# Substitutions in a minibinder designed against KaiB

The target was KaiB from Rhodospirillaceae: MGPTVHLTLYICGETLRSRNALRAIDRIRHAYGPHCAIKVVDVIDSPAEAEEQRILATPTLVRDLPPPRRRVVGDLIDVDQVCRILDLPLPPSCLENADITP

The starting design was a 93-residue minibinder: MSLKERVLKKYVEYVKKNKGNIDVDKLIEVLKEEFGEEMSEKEFEDIRKLLIKALELAKKFVEKFYGKGSVKENKLEYAYLVRLDFKRYLESR

In silico complex, binder last:
């Protein structure tokens, strides 16, 4: 089954904010498994790509798919808030547990 | 690859080698060494003036977004912002 959610994380170098953002997407990858594809772009290595997407501050996490595109800027420490802002569907493990109670 | 693209690539190489530290005089020397037969002294002086202004503007942005004194913790993002201004300048020529 191919991924239904496509995210791109824009970072800049190896900073505390970059490390926090990388930890955040690791948690998202773990929760969604094969349903989520996350690409990481360092804006100094790929500045033309970052400019095309109008990235002015990092970290920025963009939901490329499903449409419409959404983004969140910041250190991404609050992963639950990040997922809400990006309007991500509930992860599969969460959906299975939701059927168990009431 | 166009001259403008090659100049921007050299800028990025300089920035990565120096971990985001930008010495305008040294950067201009690096550019002159590689592009001195393709660009005039006037063009290098204009680039120097552009880089000085771009550094000031990038500092204001970084400090506005991340707080006073934050450039030293965000040197690569600072250099990325300078590149945006530098590219726009080169394309306007």

The site on KaiB comprised the helical residues R17, P47, A48, A50 and E51 and the loop residues C12, G13, T15, V43, I44, D45 and I55 to T58. The binder faced it mainly with helices 3 and 4. All structures and changes in binding described here were computed, not measured. Each mutant was made from the current lead, initially the starting design, and compared with it.

## 1. Y66F

Binder Y66, in helix 3, lay against target R17 and hydrogen-bonded to both R17 and the backbone of target T58. Changing it to phenylalanine was predicted to be very damaging, and no reliable pose emerged. Since phenylalanine lacks only the hydroxyl, that group's hydrogen bonds probably helped locate the binder.

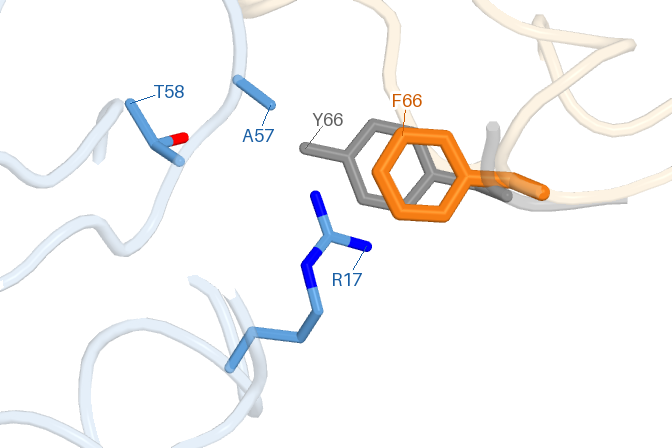
Y66F beside target R17, A57 and T58, with the old side chain in gray, the new one in orange and target residues in blue. The close-ups each come from a single predicted structure, whose polar contacts are dashed; the description keeps to bonds found in a majority of the models.

## 2. F61N/Y66P/Y80R

Besides Y66, this mutant replaced binder F61, which rested on target L56 from helix 3, and Y80 in helix 4, which covered target V43, P47 and A50 and hydrogen-bonded to the I55 backbone. The combination was predicted to be severely harmful, leaving the binding mode uncertain. Three aromatic contacts were removed at once, and proline tends to disrupt helices, so no single cause could be identified.

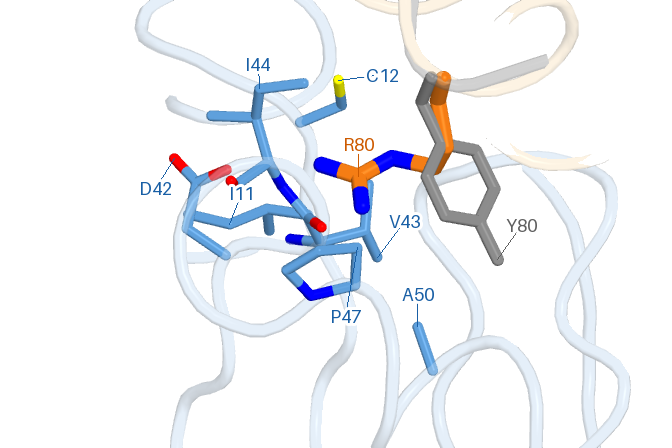
Y80R near target V43, P47 and A50, with the mutant laid onto the earlier design's pose.

## 3. R83W

In helix 4, binder R83 touched target P47 and formed a salt bridge with E51. Tryptophan here was predicted to be highly advantageous, and the mutant became the current lead. W83 packed against target P47, A48 and E51. Its broad indole ring probably covered this helical surface well enough to outweigh the lost charge pair.

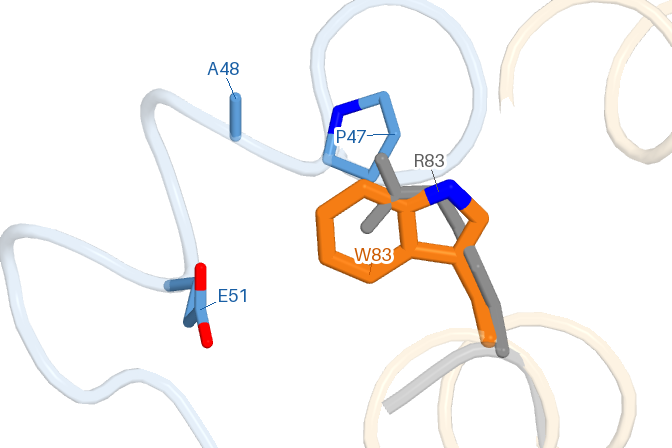
R83W with target P47, A48 and E51.

## 4. F65N/Y80F

Binder F65, in helix 3, contacted target A57, while Y80 sat against target V43, P47, A50 and I55 and bonded to the I55 backbone. The prediction for this pair was a very harmful one. N65 made no lasting contact, and F80 kept the first three partners but lost I55. Binder Y66 and E77 also lost their hydrogen bonds to the target T58 backbone, suggesting that one or both substitutions loosened the fit along this loop.

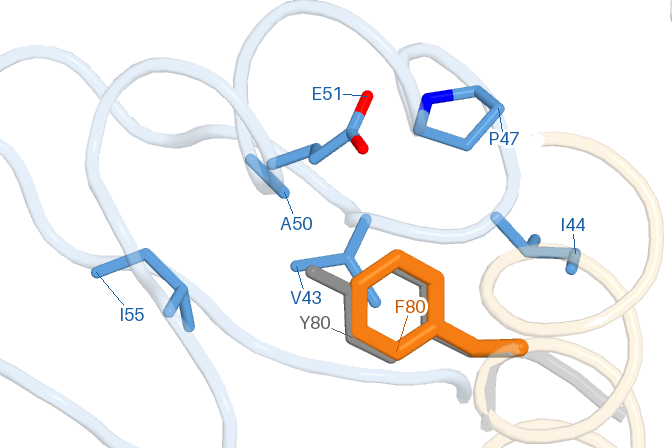
Y80F among target V43, P47, A50 and I55.

## 5. W83Y

Tyrosine replaced binder W83, which spanned target P47, A48 and E51. This was predicted to be damaging. Y83 retained only the contact with P47, presumably because a single ring could not cover as much of the target helix as the indole.

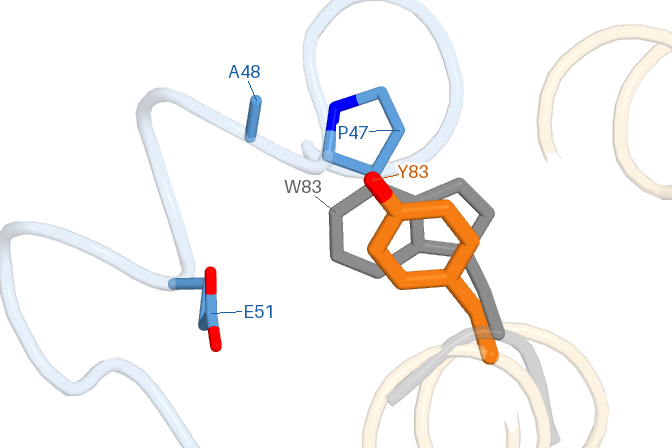
W83Y next to target P47, A48 and E51.

## 6. L76R

Binder L76, in helix 4, leaned on target I44. An arginine in its place was predicted to be strongly harmful. R76 still touched I44 and added salt bridges to target D42 and D45, so the contacts did not explain the result. One possibility was that removing water from the charged groups cost more than pairing them returned.

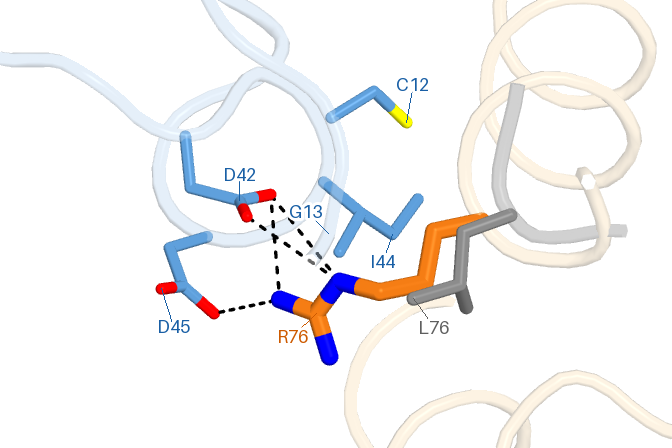
L76R with target D42, I44 and D45.

## 7. W83K

Here the binder tryptophan lying over target P47, A48 and E51 became lysine. The substitution was predicted to be very damaging, and the complex could not be modelled with confidence. Although lysine could in principle pair with E51, its thin, flexible chain probably offered too little surface for packing.

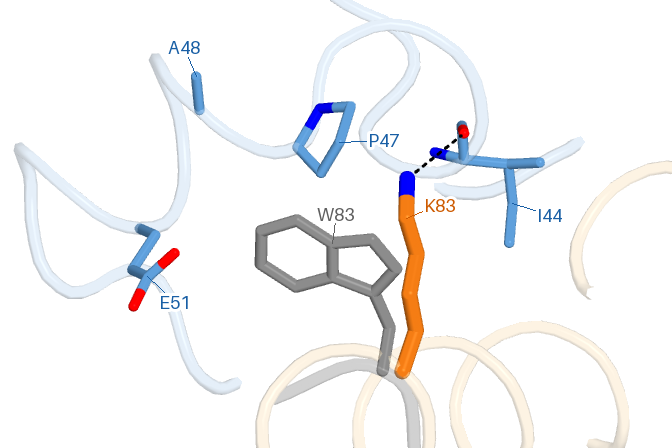
W83K near target P47, A48 and E51.

## 8. L81G/L84H/K87R

All three positions lay in binder helix 4. L81 grazed target L56, L84 packed against target E51, and K87 both touched E51 and formed a salt bridge with it. Together the substitutions were predicted to be highly damaging, with no dependable placement of the binder. Glycine may have destabilized the helix, but its effect could not be separated from the other two.

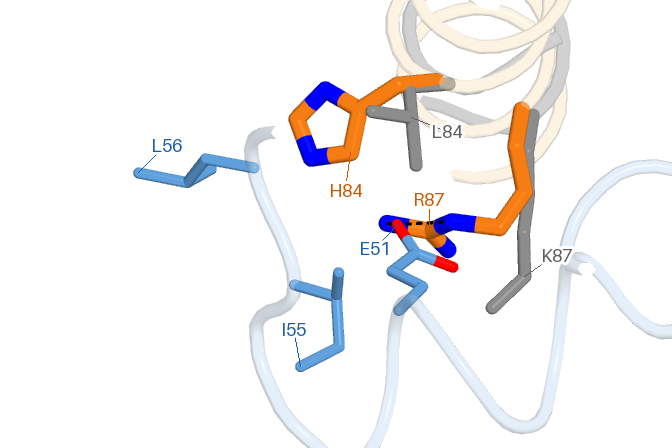
L84H and K87R beside target E51, I55 and L56.

## 9. K16G/E73P/L84K

Binder K16, in helix 1, formed a salt bridge with target D45, the loop residue E73 brushed target T15, and L84 met target E51. Replacing all three was predicted to be very harmful, and no trustworthy pose was found. The removed charge pair, the altered backbone preferences of glycine and proline, or the new charge at 84 could each have contributed.

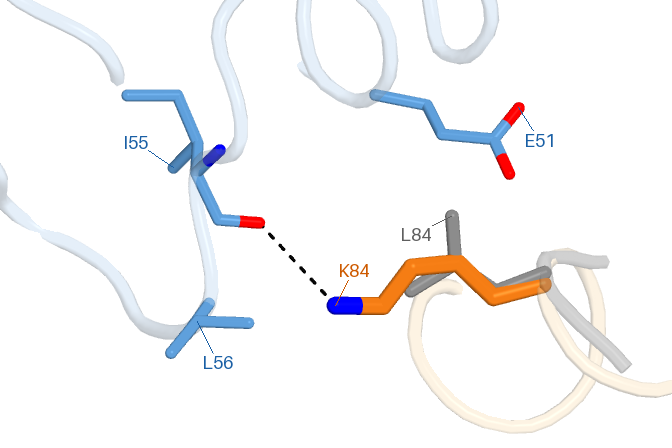
L84K with target E51, I55 and L56.

## 10. W83Y/L84R

This mutant changed neighboring binder residues: W83, on target P47, A48 and E51, and L84, on E51. It was predicted to be harmful. Y83 again reached only P47. R84 contacted target E51 and L56 without forming a salt bridge, and binder Y80 gained hydrogen bonds to the target backbone at A50 and E51. These additions apparently did not make up for losing the indole.

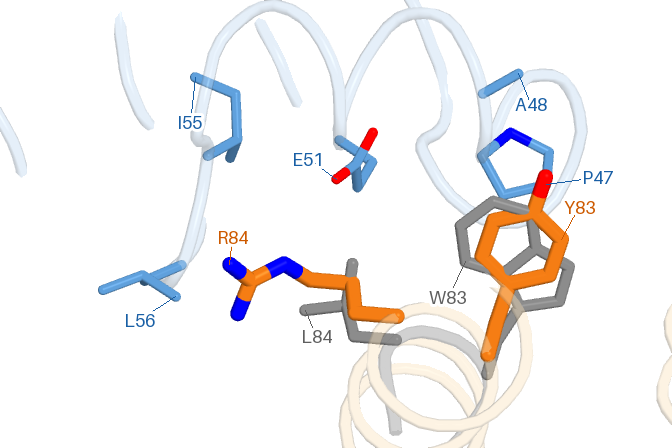
W83Y and L84R near target P47, A48, E51 and L56.

## 11. E77K/W83M

Binder E77, in helix 4, packed against target C12 and A57, formed a salt bridge with R17, and hydrogen-bonded to the side chain and backbone of T58. It was exchanged along with W83, which covered target P47, A48 and E51. The pair was predicted to be severely damaging and yielded no convincing complex. Lysine would put a positive charge near R17 and could not accept hydrogen bonds, although losing the tryptophan may also have mattered.

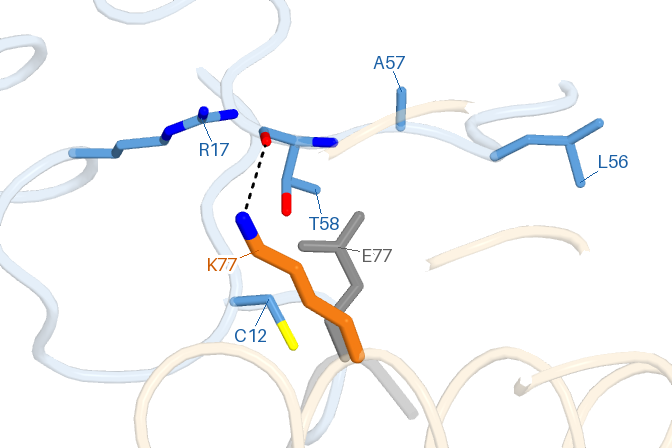
E77K with target C12, R17, A57 and T58.

## 12. L76A

Binder L76, in contact with target I44, was shortened to alanine. This was predicted to be very harmful, and the binder's position became uncertain. Together with L76R, the result suggested a need for a sizeable nonpolar side chain here, whether to meet the target or to support the binder's own fold.

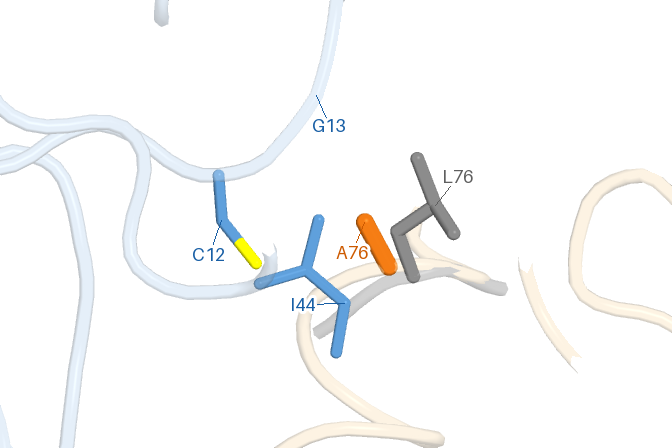
L76A near target C12, G13 and I44.

## 13. V7I/L81Y

Binder V7, in helix 1, had no consistent contact with KaiB, and L81 only skimmed target L56. The two substitutions were predicted to be helpful and joined R83W in the current lead. Y81 packed against L56 and hydrogen-bonded to its backbone, and binder F65 gained a contact with L56 too. I7 remained off the interface, making the tyrosine the likelier contributor, though neither was tested alone.

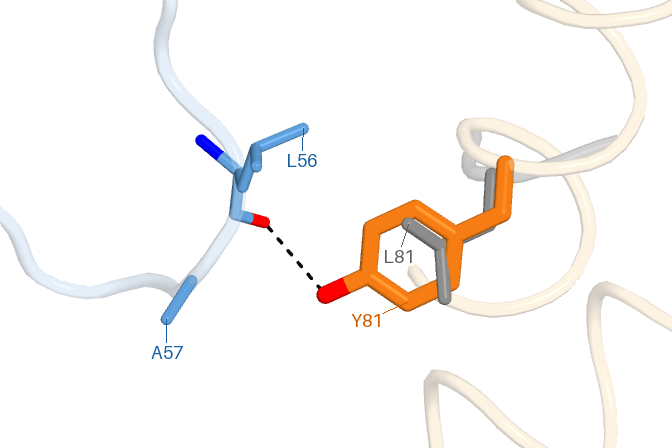
L81Y beside target L56 and A57.

## 14. E33K/L57I/V71L

None of these binder residues touched the target steadily: E33 was in helix 2, L57 in helix 3 and V71 in a loop. The set was predicted to be advantageous, and all three were carried forward in the current lead. The new side chains made no steady target contacts either, and binder L76 lost its firm packing against target I44. The contacts offered no explanation, though the binder's internal packing or overall charge may have played a part.

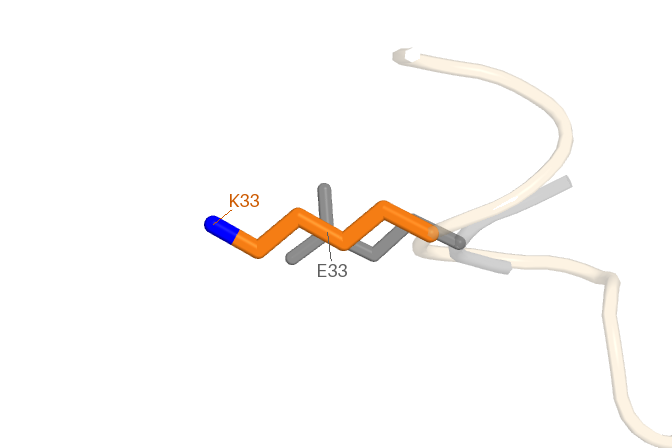
E33K on the binder, with no target residue close enough to be drawn.

## 15. Y66S/K87R

In the current lead, binder Y66 lay against target R17 and bonded to the T58 backbone, while K87 packed and paired with target E51. This mutant was predicted to be strongly damaging. R87 preserved the E51 interactions, but S66 hardly reached R17. Binder F65 lost target L56 and A57, and binder N74 lost its hydrogen bond to R17, although binder V12 picked up target P47. Serine was the likelier cause, being too short to put its hydroxyl where tyrosine's had been.

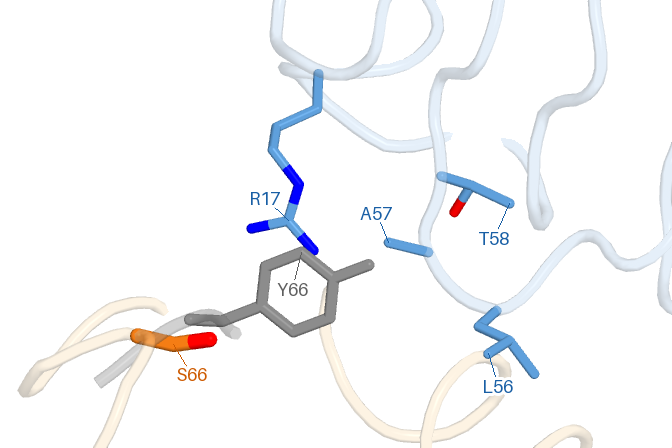
Y66S with target R17, L56, A57 and T58.

## 16. Y66M/N74H

Both binder residues engaged target R17: Y66 by packing, alongside its bond to the T58 backbone, and N74 through a hydrogen bond from a loop. Exchanging them was predicted to be highly harmful. M66 only grazed R17, and H74 made faint contact with target T15 and R17. Binder E77 lost its salt bridge to R17 and F65 lost target L56, while binder V12 and L76 gained contacts with target P47 and I44, respectively. The network around R17 appeared to have come apart.

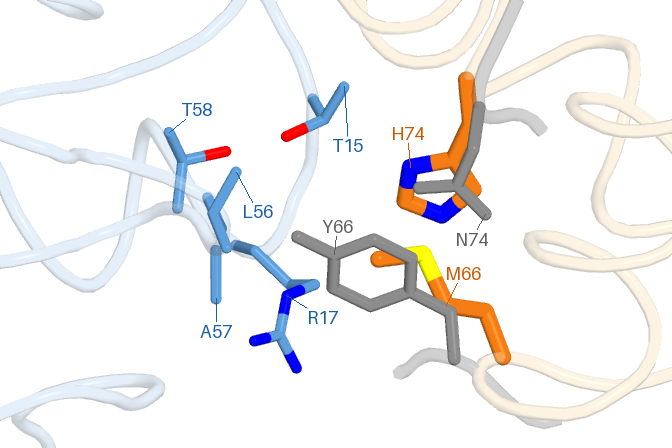
Y66M and N74H near target T15, R17 and T58.

## 17. L76I/E77D

Binder L76 now only brushed target C12, G13 and I44. Binder E77 packed against target C12 and T58, paired with R17 and made both hydrogen bonds to T58. These conservative substitutions were predicted to be harmful. I76 packed more firmly on all three of its neighbors, binder K16 reached target I44, and binder Y80 bonded to the target E51 backbone. D77 kept C12, the salt bridge and the bond to the T58 side chain, but lost the packing and backbone bond at T58. Aspartate's shorter reach may have outweighed the gains.

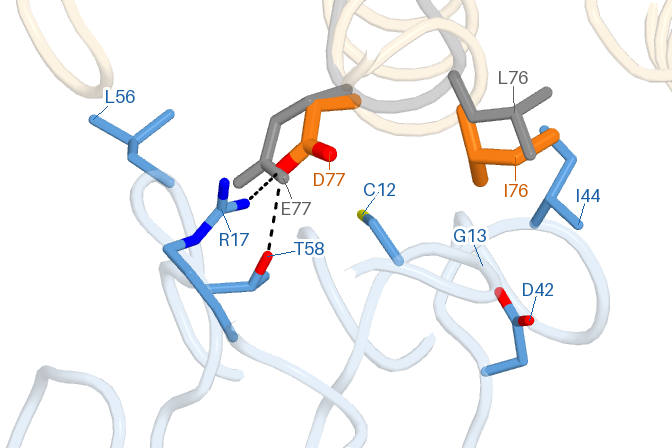
L76I and E77D among target C12, G13, R17, I44 and T58.

## 18. E73T/W83K

Binder E73 made marginal contact with target T15, and W83 covered target P47, A48 and E51. The double substitution was predicted to be very damaging, with no credible pose. W83K alone had done the same to an earlier lead, so it was probably sufficient, and the effect of E73T remained unknown.

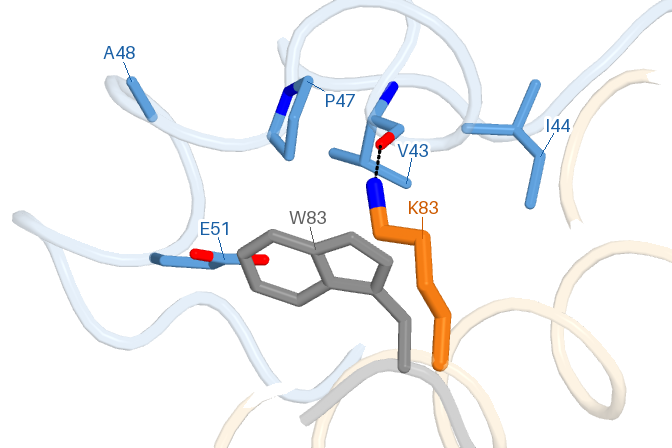
W83K beside target P47, A48 and E51.

## What the predictions favored for KaiB

The best design was mutant 14, which carried V7I/E33K/L57I/V71L/L81Y/R83W. It had a confidently modelled interface and was predicted to be a large improvement on the start.

Its sequence was: MSLKERILKKYVEYVKKNKGNIDVDKLIEVLKKEFGEEMSEKEFEDIRKLLIKALEIAKKFVEKFYGKGSLKENKLEYAYYVWLDFKRYLESR

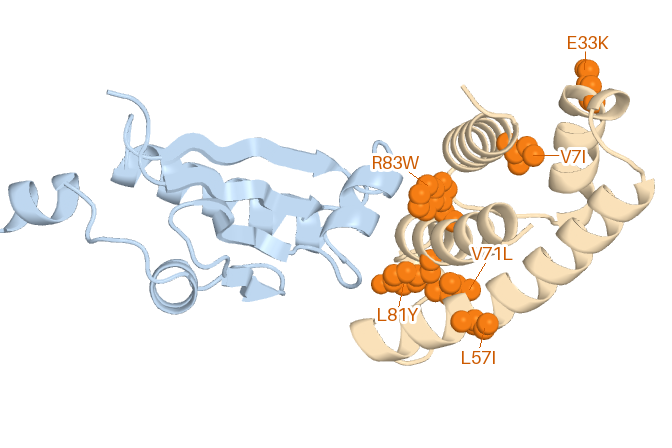
The whole final complex, with the target in pale blue, the binder in pale orange and side chains that differ from the start as orange spheres.

The predictions favored large aromatic side chains over the target's helix and adjoining loop. Tryptophan at binder position 83, covering target P47, A48 and E51, was the only gain traced to a single substitution. Tyrosines at binder positions 66, 80 and 81 combined packing with hydrogen bonds to the target backbone at T58, I55 and L56, respectively. The evidence for the hydroxyl was most direct at 66. Binder F65 added nonpolar contact with target L56 and A57.

Target R17 and T58 appeared to need precisely placed polar partners: a full-length glutamate at binder position 77, supported by Y66 and N74. Elsewhere the best design kept binder K16 and K87 paired with target D45 and E51, V15 against target I44, and L84 against E51. Apart from V15, which was never varied, these were changed only in combinations, so their individual worth remained uncertain.

The predictions argued against removing the hydroxyl at binder position 66, using tyrosine or lysine at 83, and replacing leucine 76 with alanine or arginine. Every mutant that altered E77 or introduced glycine or proline also fared poorly, though always with other substitutions present. Salt bridges alone were a poor guide, and the modelled interface generally favored broad packing with well-placed hydrogen bonds to the target backbone.